A small helical protein poses an awkward chemical problem: a binder has to cover its exposed hydrophobic side chains while accommodating the charged and polar groups scattered among them. The site on this acyl carrier protein from Actinomycetes was such a mixture, with valine, isoleucine and alanine lying alongside serine, aspartate and arginine.

Target sequence: MRELTQQVAELVARNARAGTGDDGADLDTPLRDRGVDSLTVAGVIVDIERTFGVRFPAALITADTFTSVRSVAAAVEELTRREQDA

The starting binder, a 123-residue nanobody (VHH): QVQLQESGGGLVQAGGSLRLTCALSERTLSALVHGWFRQPPGKEREFVASLDIIFDDIHYTDSVKGRFTISRDNAENTLYLQMNSLKTEDTAVYYCAAGLGDIHRSEDAVDYWGQGTQVTVSS

Structure prediction before any mutation:
Amino acid sequence: MRELTQQVAELVARNARAGTGDDGADLDTPLRDRGVDSLTVAGVIVDIERTFGVRFPAALITADTFTSVRSVAAAVEELTRREQDA
Amino acid sequence: QVQLQESGGGLVQAGGSLRLTCALSERTLSALVHGWFRQPPGKEREFVASLDIIFDDIHYTDSVKGRFTISRDNAENTLYLQMNSLKTEDTAVYYCAAGLGDIHRSEDAVDYWGQGTQVTVSS
């Protein structure tokens, strides 16, 4: 597992209130099935922006981005790449 | 600071249609649930519709189901309410609303309100 993906998995776990039946956190488990709600997502976004020095654009605050840990990590990878290319 | 700006209100005959628009001034992490409330003349403000932009949960009050459609445009940070088959009882000031909680259960979960736009349905 890549370090960035592991960091995202940990951020999601810290913000989730309940629902993970597997502490190893399957990267593809739907976040809705892990008890993640909109308040949790807001906390995850704040933690990501602080941890990676990025800003989440409104266009990426979507159901597709927050499907799973894998989809969130992919968005973070793209955001960090854009910061380097800017 | 989130600012909500409604537009699209007006006078319409019963059976007609109207589309309300709500522009959010900027991205906000405290506005992941968007919705519409309305205040009929002489009555308290009541819930109309909501949309959770992360989980695609949509709720409508019973009196508008099948007639009103809530939607949004991610690129423009804009919320819409398409109102079809309008009735005189739909006459109200319509408010755009945003928050993080289940705003369909309680307006106490609303963190941001627009100024309102008047919709008047004549018979």

Every structure and outcome here was computed, and no binding was measured. Numbering is sequential along each chain, with no antibody scheme, and residues belong to the binder unless marked as the target's.

In the starting model, all three binding loops took part. CDR1 laid L29 and L32 against the helix carrying target V41, A42 and I45. CDR2 placed I54 and F55 against target V41, and CDR3 brought L100 to target A42. Each candidate was built on the best design so far and compared with it.

## Candidate 1: D57W

The CDR2 swap D57W was predicted to leave binding about the same, and was not kept. Aspartate had formed a salt bridge with target R32, whereas tryptophan found no lasting partner. The bridge seemed dispensable, perhaps because water competes well for exposed charges.

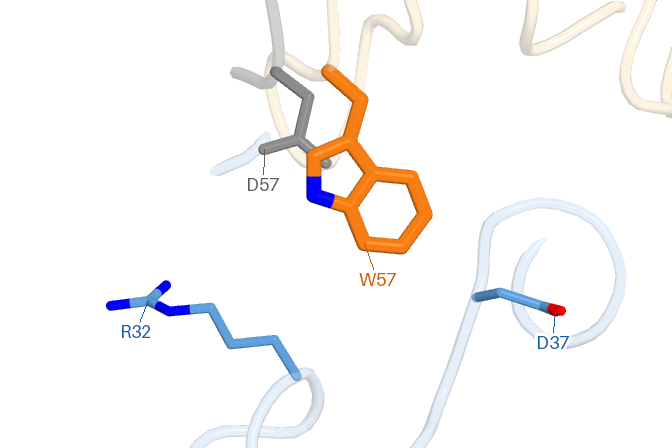
D57W near target R32 and D37, with the old side chain in gray, the new one in orange and target residues in blue. The close-ups each come from a single predicted structure, whose polar contacts are dashed; the text goes by what most predictions agree on, which may be fewer bonds.

## Candidate 2: S30G/I53V

S30G/I53V came out about level by the score, so the starting design stayed. Neither serine nor glycine at CDR1 position 30 held a steady contact. In CDR2, I53 only grazed target I61 and A63, and the smaller valine did likewise while also brushing target T62. There was apparently little packing to lose.

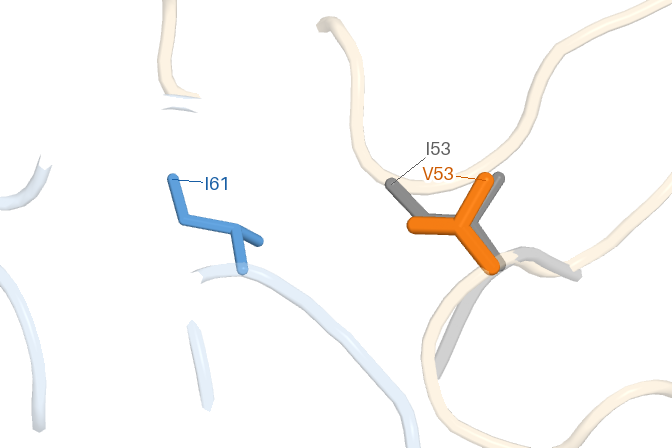
I53V beside target I61.

## Candidate 3: I54M/L100E

I54M/L100E was predicted to impair binding. I54 had nestled among target V41, I61, T62 and F66, while L100 rested on target A42. The variant could not be placed reliably, so its contacts were unknown. Either a flexible methionine or a charge facing nonpolar surface could have been responsible.

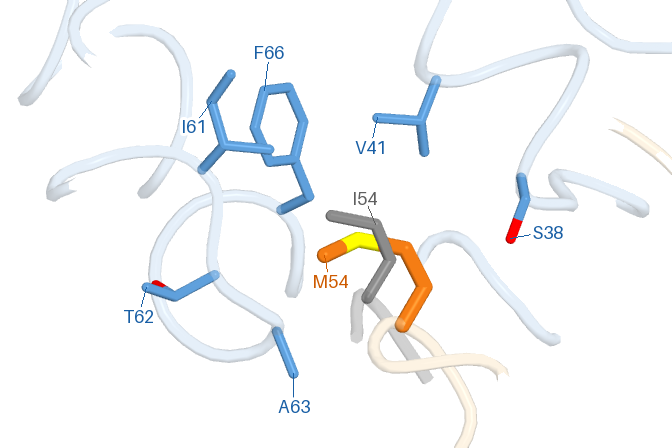
I54M among target S38, V41, I61, T62, A63 and F66.

## Candidate 4: I54L/L100T

I54L/L100T, at the same positions, was also expected to hurt, and again the binding geometry was uncertain. This pair added no charge, which suggested that shape or hydrophobic bulk mattered. Leucine branches differently from isoleucine, and threonine is shorter and more polar than leucine, but their effects could not be separated.

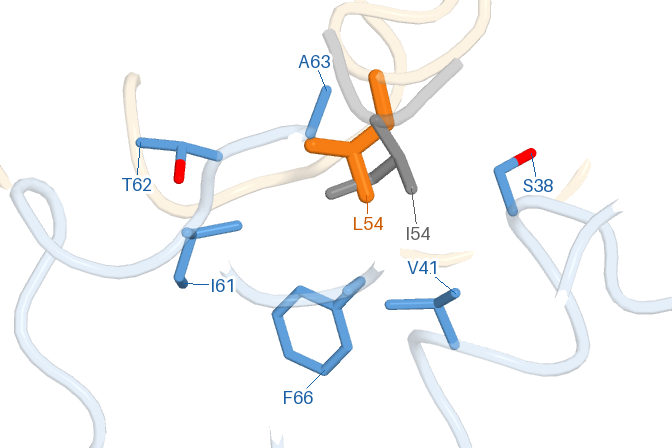
I54L with target V41, I61, T62 and F66 around it.

## Candidate 5: L29I/F55Y

L29I/F55Y made little predicted difference and was set aside. Isoleucine still lay against target I45. Tyrosine kept the packing on target R32, V36 and D37 and added backbone-mediated hydrogen bonds with the first two. However, it no longer packed against target V41, and I54 lost target T62. Polar gains may have offset packing losses.

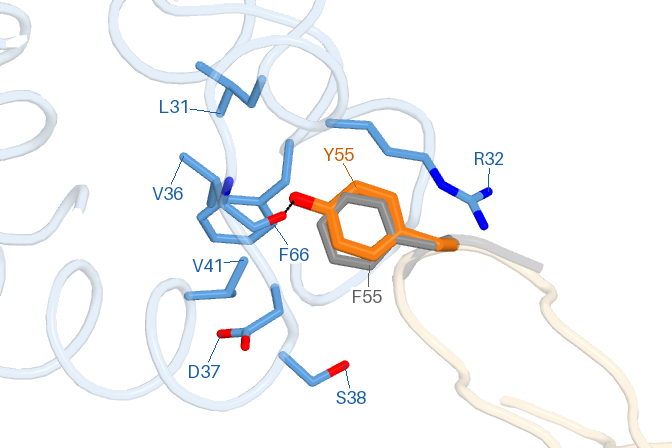
F55Y near target R32, V36, D37 and V41.

## Candidate 6: L29R/I53R

L29R/I53R was inferior by the score. L29 had covered target I45, and I53 had sat at the edge of target I61 and A63. No dependable arrangement emerged for the variant. Long, charged arginines plausibly suited these nonpolar surroundings poorly, though neither swap could be singled out.

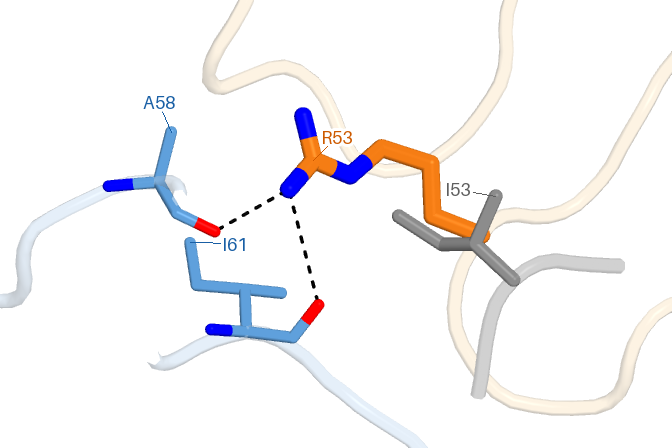
I53R next to target A58 and I61.

## Candidate 7: D56R

D56R, a charge reversal in CDR2, was predicted to improve binding and became the best design so far. The short aspartate had scarcely reached target A63, but arginine settled against it. Its longer hydrocarbon stem probably offered a better surface for the alanine's methyl group.

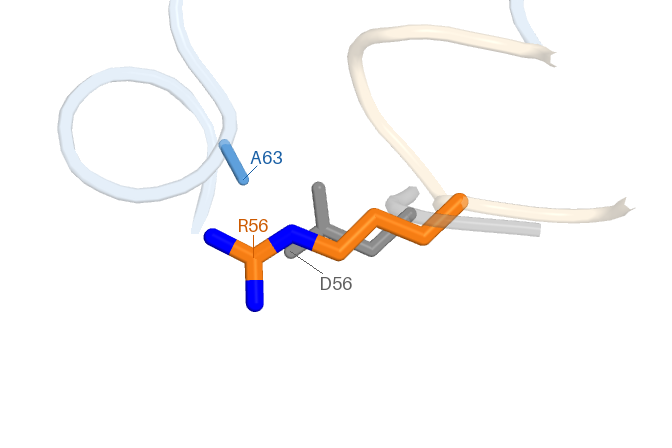
D56R beside target A63.

## Candidate 8: I54Y

I54Y was expected to hurt badly. Isoleucine had fitted against target V41, I61, T62 and F66, whereas the tyrosine variant had no trustworthy placement. This lone swap showed that position 54 itself was sensitive, most likely because a large ring tipped with a hydroxyl did not fit the mostly hydrophobic space.

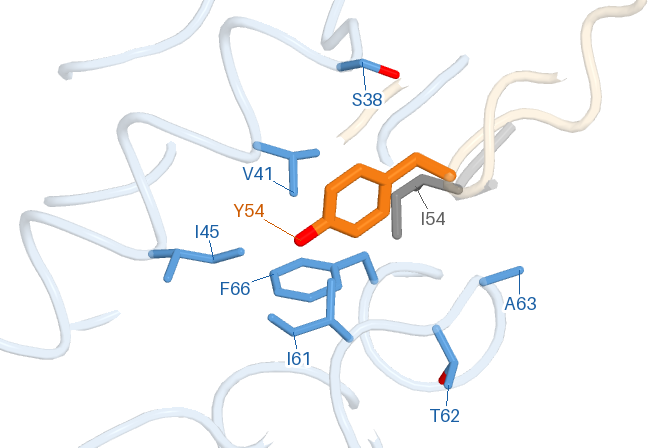
I54Y laid onto the earlier design's pose, among target V41, I45, I61, T62 and F66.

## Candidate 9: H34L

H34L in CDR1 was superior by the score and was carried forward with D56R. Neither side chain engaged the target steadily, yet contacts appeared elsewhere. The backbones of I53 and target A63 formed a hydrogen bond, R56 made a salt bridge with target D64, and framework R72 hydrogen-bonded to the backbone of target A58. Leucine may have acted indirectly, by changing how the loops sat.

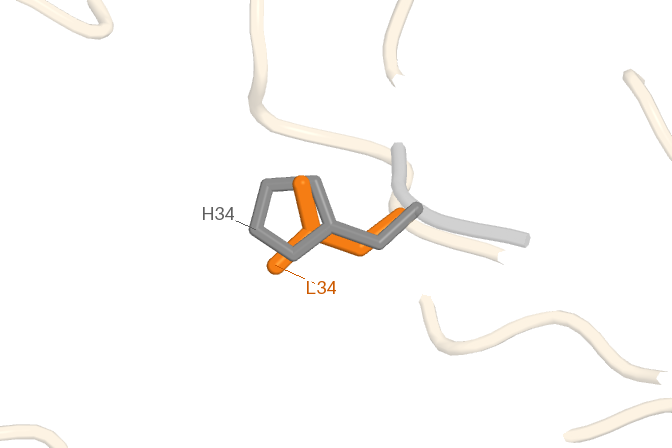
H34L, with no target residue close enough to draw.

## Candidate 10: L29A/V33I

The CDR1 pair L29A/V33I was expected to help, and both swaps joined the best design so far. Alanine met target I45 as leucine had, and position 33 still only skimmed target S38. These unchanged contacts did not explain the gain or show which swap produced it.

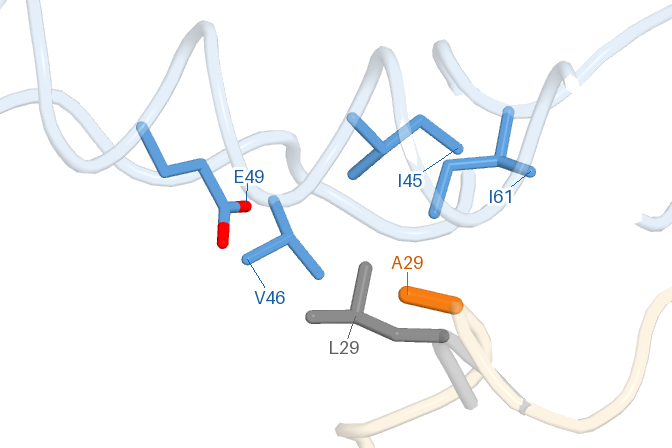
L29A near target I45, V46, E49 and I61.

## Candidate 11: D52N

D52N in CDR2 left predicted binding essentially unchanged and was not adopted. Asparagine preserved aspartate's hydrogen bond to target S38. The two are similar in size, so the position appeared to need a compact polar group more than a negative charge.

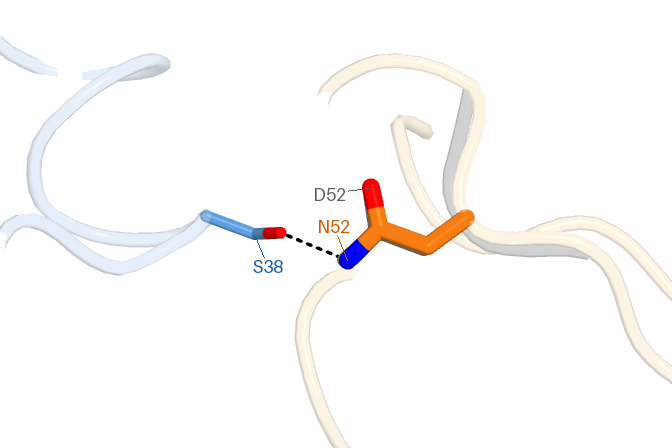
D52N beside target S38.

## Candidate 12: I33L/D52M

I33L/D52M was far inferior by the score. I33 had been only lightly in touch with target S38, while D52 hydrogen-bonded to it. The variant gave no convincing complex. Methionine's poor hydrogen bonding was a reasonable suspect, although the swap at position 33 might have contributed.

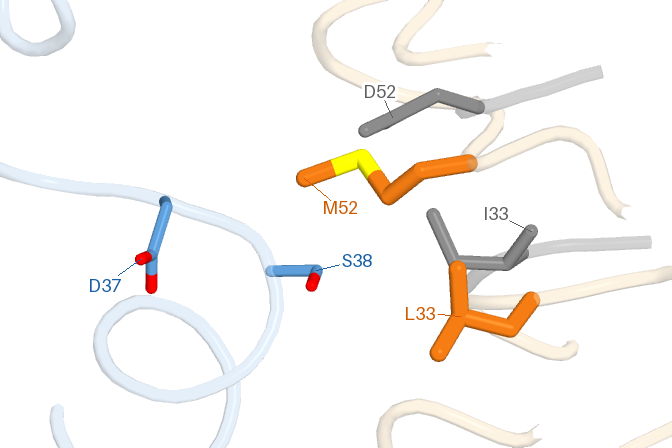
I33L/D52M near target D37 and S38.

## Candidate 13: R27E/L100F

R27E/L100F was predicted to impair binding. In CDR1, R27 had leaned on target R55 despite their like charges, but glutamate formed no stable contact there. Phenylalanine kept target A42 while giving up target L39, which L100 had also reached by this stage. A29 lost target I45, and the hydrogen bonds from I53 to target A63 and from R72 to target A58 disappeared, hinting that the whole binder had shifted.

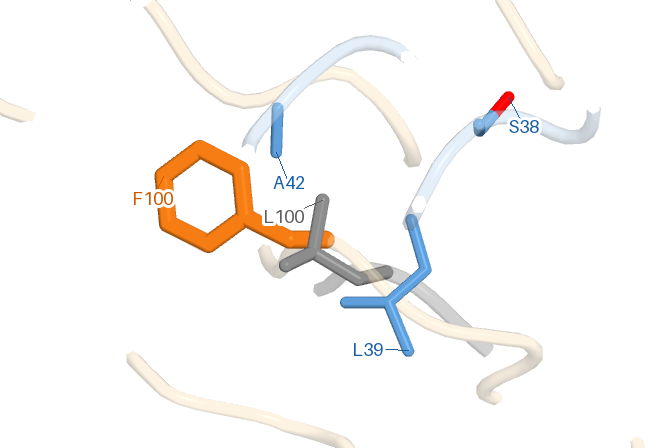
L100F near target S38, L39 and A42.

## Candidate 14: I53R

I53R on its own was predicted to impair binding severely. The backbone hydrogen bond with target A63 vanished, leaving arginine in only glancing contact with target A58, I61 and A63. R72 lost its bonds to the backbone of target A58 and I61, and R27 left target R55. Making room for arginine probably disturbed the close approach that these hydrogen bonds required.

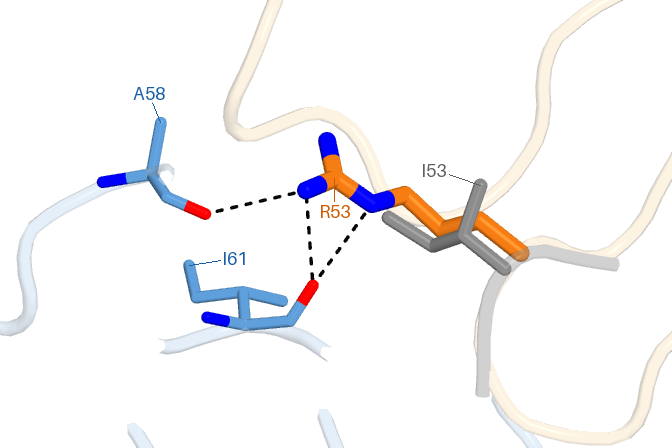
I53R with target A58 and I61.

## Candidate 15: F55H

F55H was expected to hurt. Phenylalanine had spread across target L31, R32, V36, D37 and V41. Histidine gained backbone-mediated hydrogen bonds with target R32 and V36 but packed only against target R32 and D37, and I54 slipped off target I61. Tyrosine had made the same bonds in a candidate that held level, so the smaller, more polar ring may have sacrificed too much hydrophobic coverage.

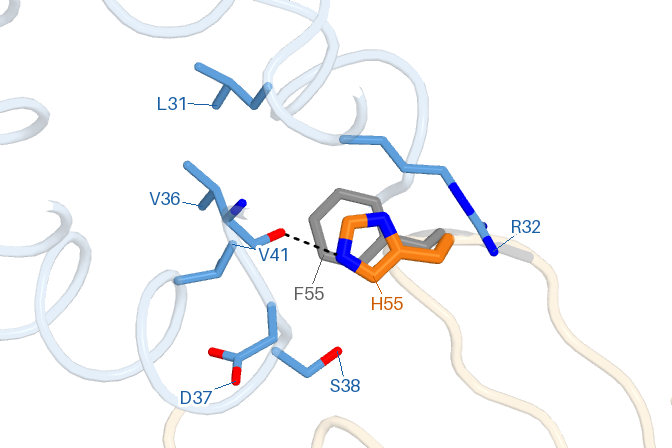
F55H among target L31, R32, V36, D37 and V41.

## Candidate 16: A29L/R56D

A29L/R56D, which restored two starting residues, was inferior by the score. Leucine reached target V46 as well as I45, but aspartate hardly met target A63. L32 and F55 both lost target V41, and I54 lost target I61. The extra contact at position 29 apparently could not compensate for a loosened center, and the result agreed with the earlier gain from D56R.

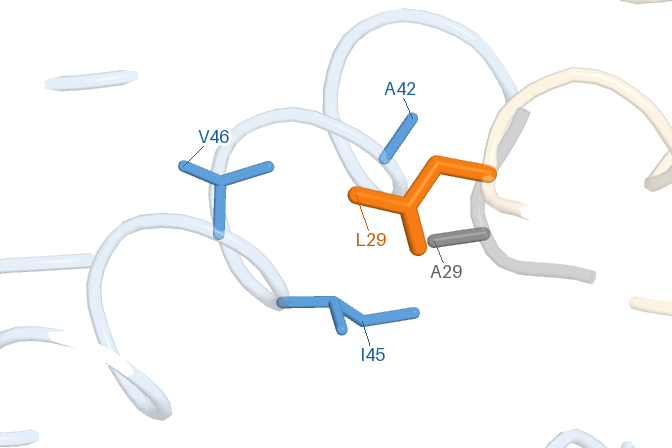
A29L near target A42, I45 and V46.

## Candidate 17: A29V

A29V was about even by the score, so alanine stayed. Valine retained target I45 and added packing against target A42. The position evidently tolerated a slightly larger side chain, but touching more of the helix brought no clear predicted benefit.

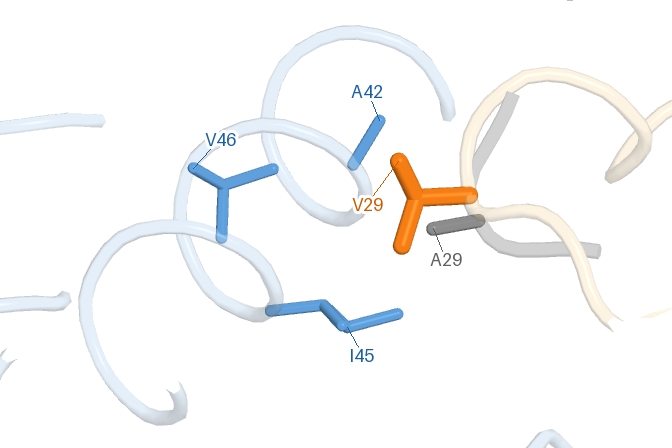
A29V alongside target A42, I45 and V46.

## Candidate 18: R27S/T28I

R27S/T28I in CDR1 was predicted to improve binding and was kept. Serine removed the positive charge beside target R55 and made only faint contact with it. Isoleucine packed against target A58 and I61, which threonine had merely brushed, and E26 gained a hydrogen bond to the backbone of target A58. Reduced repulsion, better hydrophobic contact or both could have explained the gain.

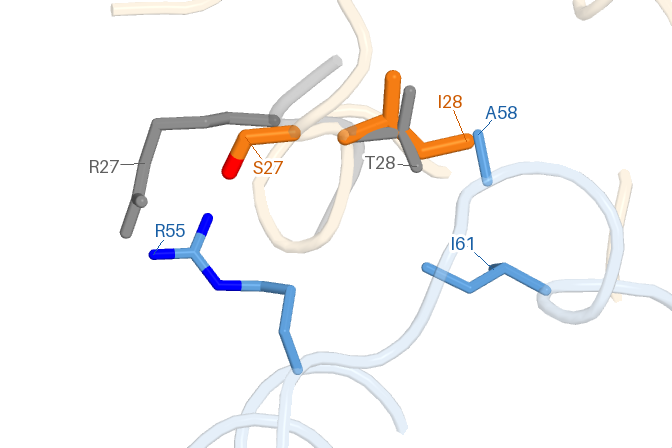
R27S/T28I near target R55, A58 and I61.

## Candidate 19: F55W/D57E

F55W/D57E was expected to hurt greatly. Glutamate maintained the salt bridge with target R32. Tryptophan still covered target L31, R32, V36 and D37 but missed target V41, and L100 lost target L39. The bulkier ring may have unseated the interface, though it was not tested alone and these modest contact changes only partly explained so large a drop.

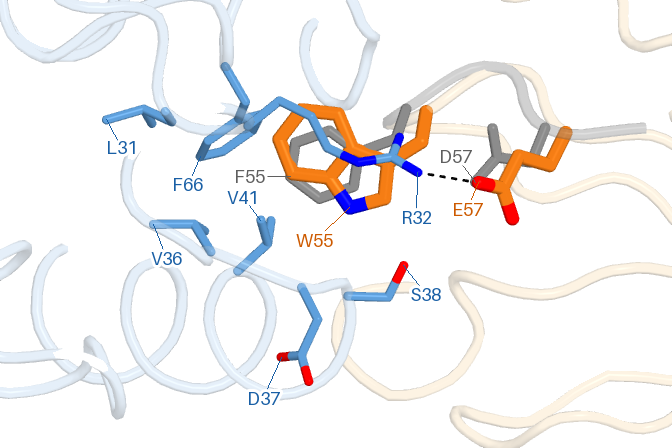
F55W/D57E among target L31, R32, V36, D37 and V41.

## The final design

Candidate 18 was the best overall. It carried R27S/T28I/L29A/V33I/H34L/D56R, was far superior to the start by the score, and had a confidently predicted interface.

Final sequence: QVQLQESGGGLVQAGGSLRLTCALSESIASALILGWFRQPPGKEREFVASLDIIFRDIHYTDSVKGRFTISRDNAENTLYLQMNSLKTEDTAVYYCAAGLGDIHRSEDAVDYWGQGTQVTVSS

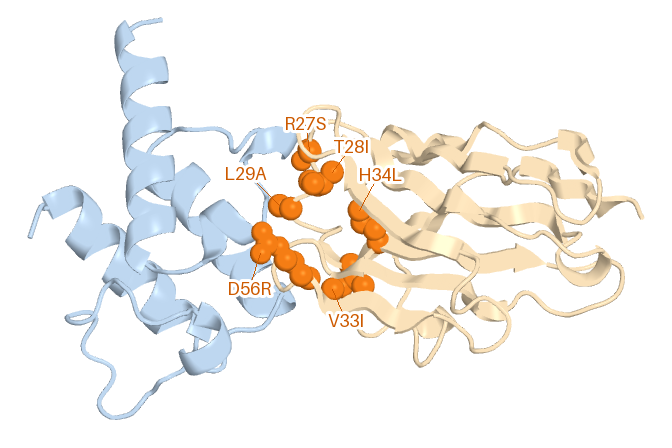
The whole final complex, with the target in pale blue, the binder in pale orange and side chains that differ from the start as orange spheres.

## What this target wants from a binder

The predictions favored a closely fitted hydrophobic center around target V41, made of L32, I54 and F55. Isoleucine was the preferred shape at 54, and position 55 suited phenylalanine, with tyrosine tolerated. Around these, the best model had I28 on target A58 and I61, a small nonpolar residue at 29 on target I45, and L100 on target L39 and A42. Leucine at 34 was favored even without a direct contact.

The favored polar contacts came from aspartate or asparagine at 52 for target S38, and arginine at 56 for target D64, with its packing on target A63. The target's backbone was also a partner, for E26, R72 and the backbone of I53. The salt bridge at 57 appeared optional.

The predictions argued most directly against arginine at 53, tyrosine at 54 and histidine at 55. Paired swaps gave less certain warnings against methionine at 52, tryptophan at 55, other replacements of I54 or L100, and keeping a positive charge at 27 beside target R55.